Designing a nanobody against a RidA family protein

The site on this RidA family protein from Amycolatopsis posed a mixed chemical problem. A helix presented a bulky tryptophan among charged side chains, while a nearby strand offered backbone groups, greasy side chains and an arginine. A binder had to cover the nonpolar parts without leaving buried polar groups unpaired. All structures and binding outcomes here were predicted by computer, and none came from an experiment.

Target sequence: MGSTATASYEVRSTGEFAFVGSPVPEPHAQSQSLAEEIRAAIAGVEAGLESAGCSLTDVVKATCYLAEDSYRGEFWGVWAQWFPADAHPVRLTLVAALPHNDRVRLELVAARS

Starting nanobody: QVQLQESGGGLVQAGGSLRLSCAASGTISDIYAMGWYRQAPGKEREFVAAILKDGTAYYADSVKGRFTISRDNAKNTVYLQMNSLKPEDTAVYYCAVSVTDDDYFFVISYWGQGTQVTVSS

Predicted structure:
């Protein structure tokens, strides 16, 4: 019994919850603005949510990692376009060293109906 | 209920300056963060600058060194001094306010109606 390699993004469902991480960038993707990189990360987790039968409105917890604190404003602006203020998840935004020159990473937990 | 009123927009030649203001009024709770976003035609709204209650300021890379954000906490007013303006700064500028300190500026509580800034070459 063995496992095969998984795709560059991660989705795992277990019972009542889906766990979605933003995709690792493909090696050929470069020269994005910060806002474009943030939108790509959110689009990636949205696609992961859809593969698990969820949508952004099902998200109950969001952990957001930024490579630099100075990215917070652009992150907030893009995030607000995707998550309404009255239905946002429990959230935390942290500054952390990220691999592959990533500027943003997202990990979400969604509640499955 | 908070209302936001932007002012100071207009038409200016490249290299010029403008100063935007945004005053918050109404039933005001303690305002934690204030900032500016902008949207050019056919583009998505983007971050410009933000300032926290303690004076900590954040800037988009495209405006660092040219724009300065400040606030007057007693008047619940935020200012954006825009120097060395370029045609690519042309956009509607929106004031944004957060009244929650939960993740600081993570959730925008109120948006203004916008003020047009046009920079001609």

Residues are numbered sequentially along each chain, not by an antibody scheme. Initially, the nanobody's framework residues Y37 and F47 lay against the target helix around G73, and its E44 formed a salt bridge with target R39. Among the binding loops, CDR2 used Y58 to hydrogen-bond to target D69, while CDR3 set F106 against target W76 and V107 against target A85 and H88. Each step mutated the current lead, the best design up to that point.

Step 1 made D103E and F106V in CDR3, and the variant scored below the starting design. D103 had lacked a steady partner, whereas the F106 ring had rested on target W76. The variant could not be placed reliably, so blaming the lost ring would be a guess.

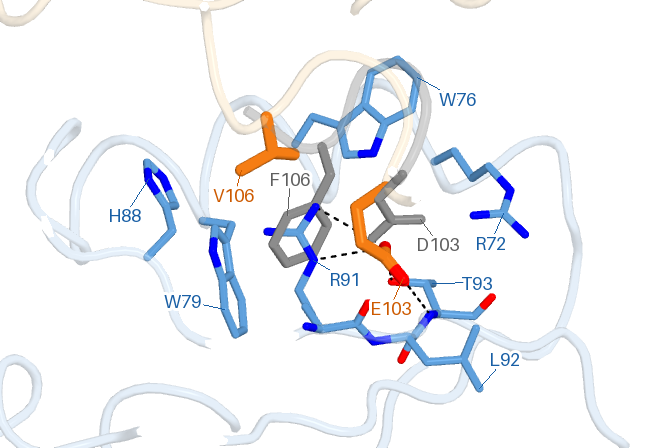
D103E and F106V near target R72, W76 and R91, with old side chains in gray, new ones in orange and target residues in blue. In every panel, a dashed line is a polar contact in that particular model; some don't hold up in repeat predictions, and the text doesn't count them.

Step 2, T100S with S109V in CDR3, outperformed the starting design in silico and became the current lead. Neither position touched the target steadily before or after, but the nanobody shifted, suggesting an indirect effect on loop shape. In this pose, its D103 formed a salt bridge with target R72, and the backbones of Y104 and F106 hydrogen-bonded to target R91.

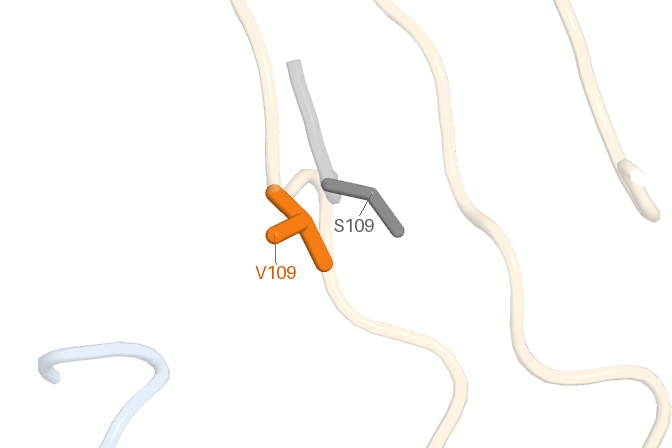
S109V, with no target residue close enough to be drawn.

Step 3 tried D103F and F106L, which scored below the current lead. Leucine still lay against target W76, but the backbone bond to target R91 disappeared. Phenylalanine at 103 gave up the salt bridge and only grazed R91, so lost polar contacts may explain the decline.

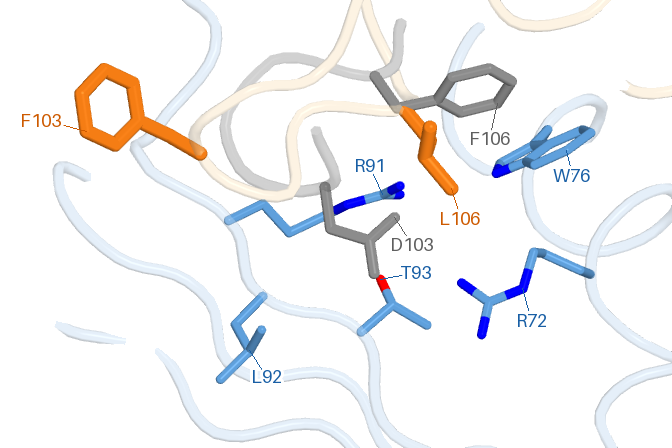
F106L and D103F beside target R72, W76 and R91.

In step 4, D103T and F106A scored about level with the current lead, which was kept. The pose shifted and the salt bridge vanished again, yet alanine touched target W76 and hydrogen-bonded through its backbone to both W76 and R91. Position 106 apparently did not need a large ring.

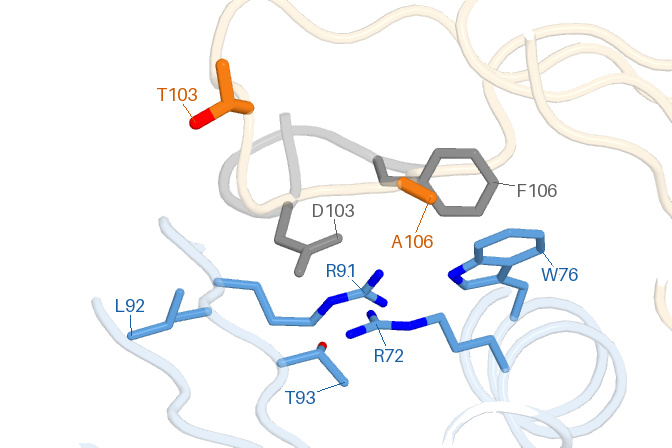
F106A and D103T beside target R72, W76 and R91.

Step 5 introduced L52V and Y58M in CDR2, roughly tying with the current lead without replacing it. The shorter valine hardly reached target W76. Methionine lost tyrosine's hydrogen bond to target D69 but lay along target S70, R72 and W76. Elsewhere, binder F105 gained contact with target R91 while binder Y37 lost its bond to target G77, so gains and losses may have balanced.

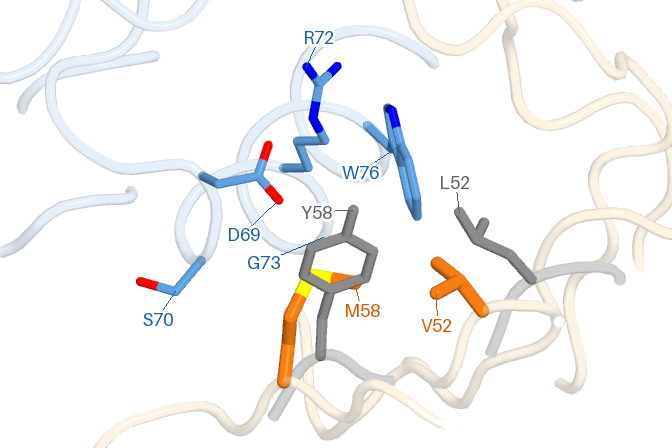
Y58M and L52V with target D69, S70, R72 and W76.

Step 6 paired Y58D with Y104F and scored far below the current lead. Y58 had bonded to target D69, and Y104 had leaned on target L92. No trustworthy pose emerged, but placing a carboxylate near the acidic D69 was plausibly more disruptive than removing a hydroxyl at 104.

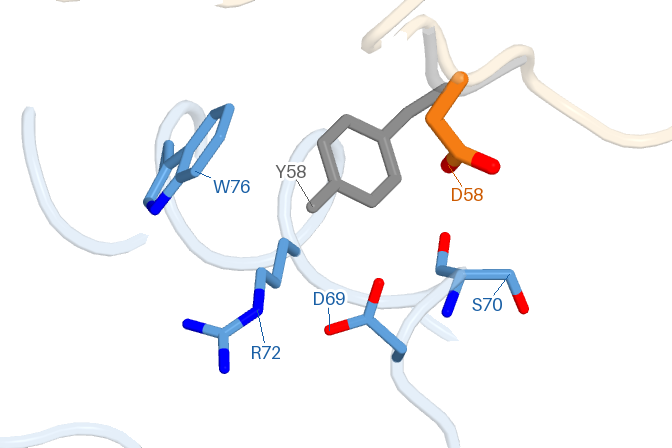
Y58D overlaid on the earlier pose, with target D69, S70, R72 and W76.

With D103G, Y104W and I108V, step 7 underperformed in silico. All three CDR3 positions lost their partners: target R72 for 103, target R91 and L92 for 104, and target W76 and A80 for 108. A new backbone bond from binder V107 to target H88 apparently did not compensate.

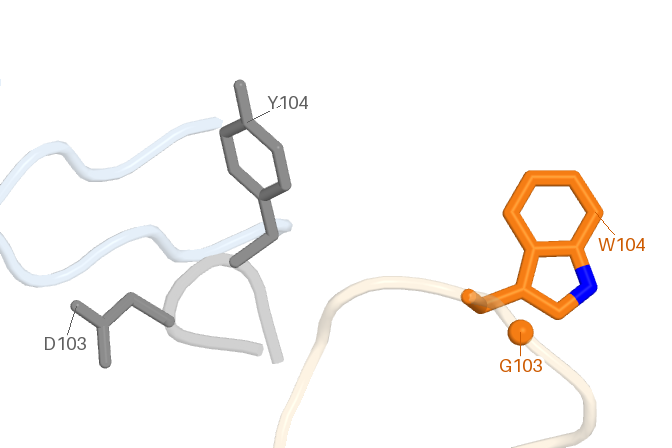
Y104W and D103G, with the old binder overlaid on the new pose and no target residue near enough to draw.

Step 8 combined L52P, D103S, Y104V and F106D, and it underperformed badly in silico. The original residues had engaged target R72, W76, R91 and L92, whereas their replacements could not be located with confidence. Proline may have distorted CDR2, and aspartate may have suited the tryptophan's surroundings poorly, but neither effect was isolated.

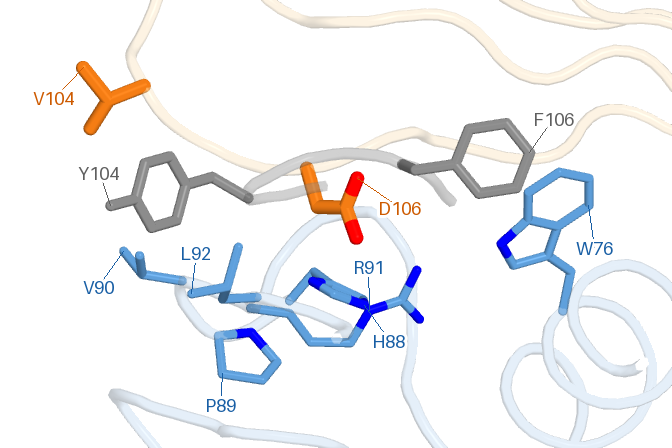
F106D and Y104V overlaid on the earlier pose, with target W76, R91 and L92.

A50G and Y104N, in step 9, scored far below the current lead and gave no dependable pose. Glycine removed the CDR2 methyl group that had touched target W76, and asparagine removed the ring beside target L92. Less nonpolar contact or a looser backbone could have contributed.

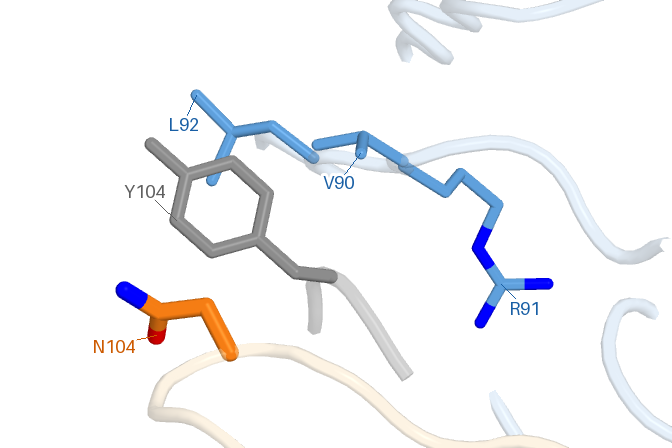
Y104N overlaid on the earlier pose, with target V90, R91 and L92.

Step 10 made Y58F, D103P and F106S, which underperformed by a wide margin in silico. Phenylalanine lacked the hydroxyl for bonding to target D69, proline lacked the charge for target R72, and serine replaced the ring on target W76. With the pose uncertain, these possible causes could not be separated.

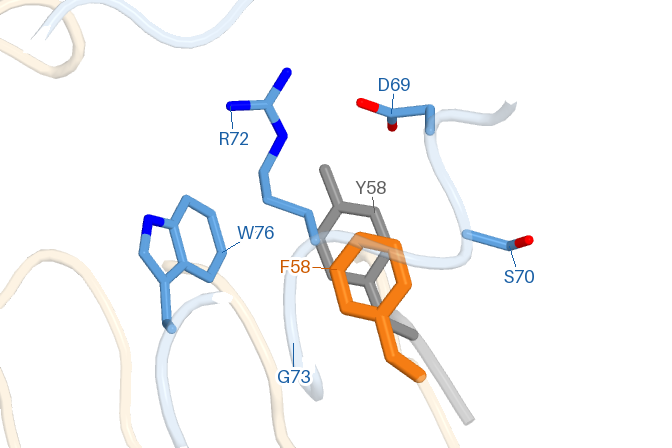
Y58F with target D69, S70, R72 and W76.

In step 11, Y58D, F106V and I108V scored far below the current lead. An acid again replaced the partner of target D69, while two CDR3 side chains that had met target W76 were shortened. Charge repulsion was a reasonable suspicion, though no reliable pose was available to support it.

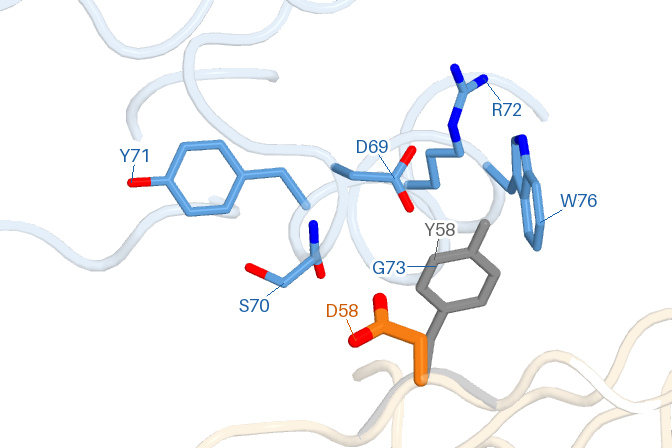
Y58D overlaid on the earlier pose, with target D69, Y71, R72 and W76.

Step 12 brought K53R in CDR2 together with F105G and F106G in CDR3, and it greatly outperformed the current lead in silico. All three mutations were carried forward. Position 53 had no steady contact in either form. F105 had also been unengaged, but G105 hydrogen-bonded through its backbone to target W76. G106 only brushed target W76 and R91, and binder A50 lost its contact with W76. Glycine permits backbone angles that other residues disfavor, so the loop may have settled more comfortably, although the contacts alone did not explain so large a gain.

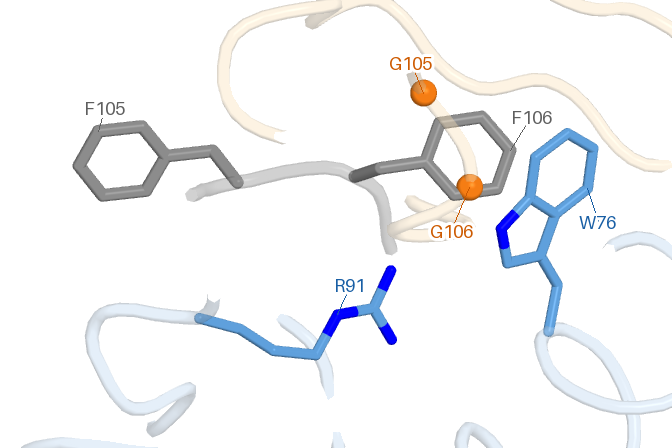
F106G and F105G beside target W76 and R91.

Step 13 added D30S and A33M in CDR1 and D102Y and Y104S in CDR3. The variant scored above the current lead and took its place. Methionine reached onto target W76, which alanine had scarcely touched. Where D102 had held no partner, tyrosine lay against target V90 and R91 and hydrogen-bonded to the backbone of P89 and R91. Position 30 remained free, and S104 kept only a trace of tyrosine's contact with target R72. M33 and Y102 were the likeliest contributors, though neither was tested alone. In this design, binder D103 formed a salt bridge with target R91 and hydrogen bonds with target T93.

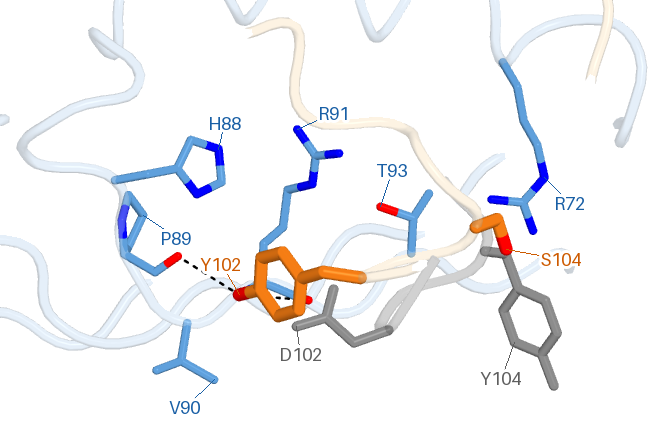
D102Y and Y104S with target R72, P89, V90 and R91.

Step 14 tested Y58Q, G106T and V107D, which scored far below the current lead. Glutamine retained only target S70 among tyrosine's partners, and threonine lost the backbone bond to target R91. D107 left target H88 and formed salt bridges with R72 and R91. As the pose shifted, binder Y32 picked up target D69, but binder Y37, E44 and L52 each lost a contact. The new ion pairs seemingly could not repay that wider disruption.

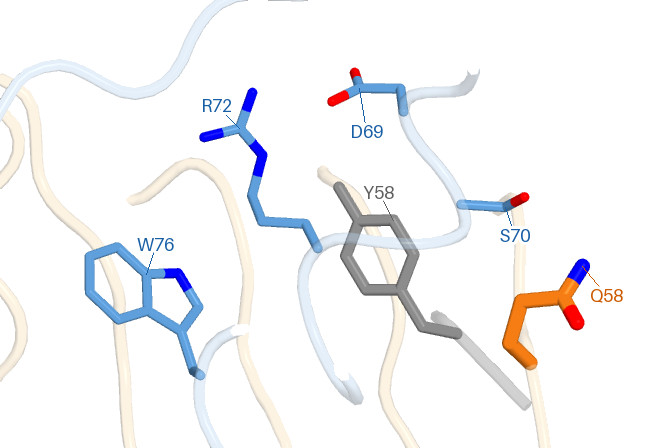
Y58Q with target D69, S70, R72 and W76.

In step 15, Y58W, Y102D, S104G and I108M underperformed severely in silico. Both tyrosines had made hydrogen bonds to the target, I108 had rested on target W76, and S104 had made little contact. The variant had no credible placement, but losing polar anchors on helix and strand together was a plausible cause.

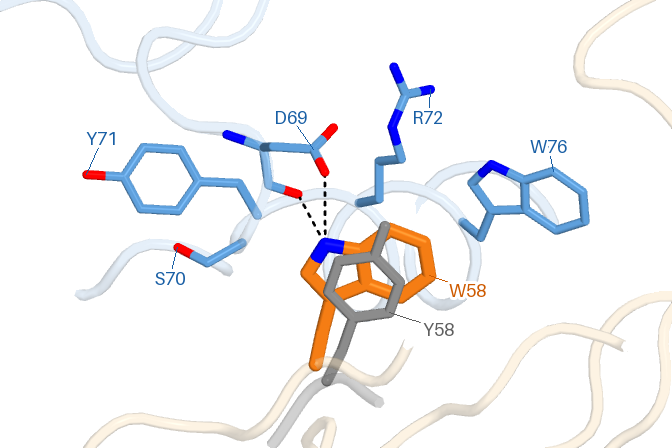
Y58W with target D69, Y71, R72 and W76.

Step 16 combined L52M, Y102N, D103Q and V109A, and the result scored far below the current lead. M52 lost target W76, and neither N102 nor Q103 held the target strand. The nanobody moved, bringing its Y37, A96 and A109 against W76, while its G106 lost the bond to target R91. Covering the tryptophan differently appeared to be no substitute for gripping the strand.

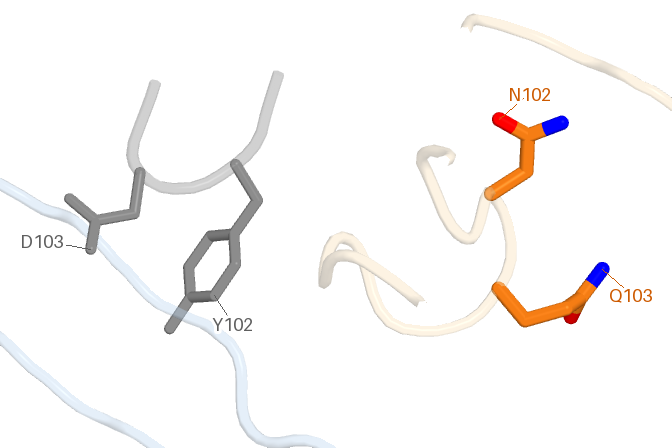
D103Q and Y102N, with the old binder overlaid on the new pose and no target residue near enough to draw.

Y102H and G106V, in step 17, underperformed the current lead in silico. Valine kept the backbone bond to target R91 and added contact with target W76, but the smaller histidine ring only skimmed R91. The unchanged binder D103 also lost its salt bridge and its bond to the backbone of target T93, suggesting that Y102 had helped to position its neighbor.

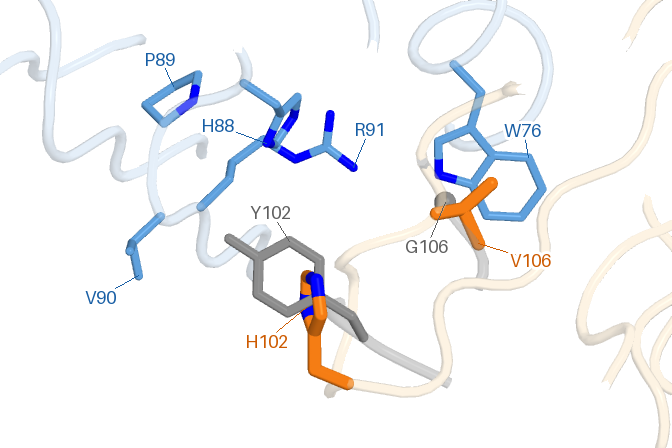
Y102H and G106V with target W76, P89, V90 and R91.

Step 18 made Y58K and D103E, and it scored far below the current lead. Y58 had spanned target D69, S70, R72 and W76, while D103 had fitted against target R91, L92 and T93. Lysine and glutamate offered charges complementary to D69 and R91, yet no reliable pose resulted, perhaps because side-chain shape and length mattered as well.

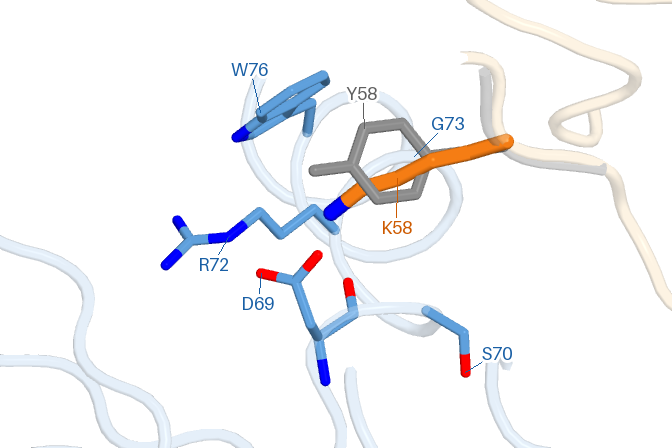
Y58K overlaid on the earlier pose, with target D69, S70, R72 and W76.

The best design overall came from step 13 and scored far above the starting nanobody, with a confidently predicted interface. It carried D30S, A33M, K53R, T100S, D102Y, Y104S, F105G, F106G and S109V.

Final sequence: QVQLQESGGGLVQAGGSLRLSCAASGTISSIYMMGWYRQAPGKEREFVAAILRDGTAYYADSVKGRFTISRDNAKNTVYLQMNSLKPEDTAVYYCAVSVSDYDSGGVIVYWGQGTQVTVSS

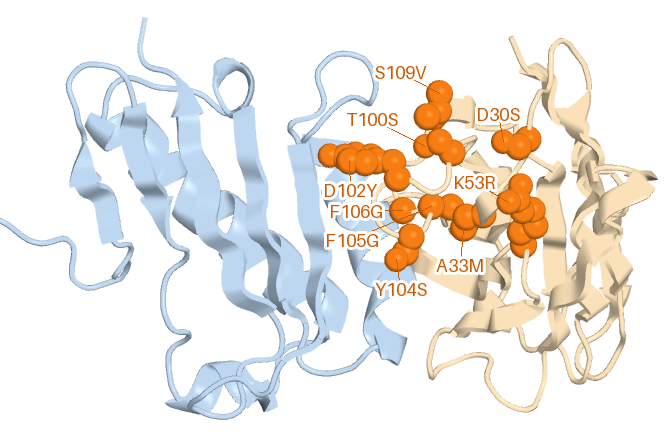
The whole final complex, with the target in pale blue, the binder in pale orange and side chains that differ from the start as orange spheres.

The predictions favored a binder that held the target's helix and strand together. On the helix, this meant hydrophobic side chains around target W76, supplied by binder M33, L52, Y58 and I108, with framework Y37 and F47 lying over target G73, E74 and G77. Tyrosine suited binder position 58 by combining a broad surface with a hydrogen bond to target D69. Methionine appeared tolerable there, whereas every variant with aspartate, phenylalanine, glutamine, tryptophan or lysine scored far lower, always alongside other mutations.

On the strand, the predictions favored tyrosine at binder position 102 to reach the target backbone, and the short acid D103 to pair with target R91 and T93. Small residues followed at 104 to 106, where backbone hydrogen bonding seemed more useful than bulk. The changes to avoid, judging from these combined mutations, were replacing Y102 or D103 once they gripped the strand, placing an acid beside target D69, and gaining salt bridges at the expense of the existing fit.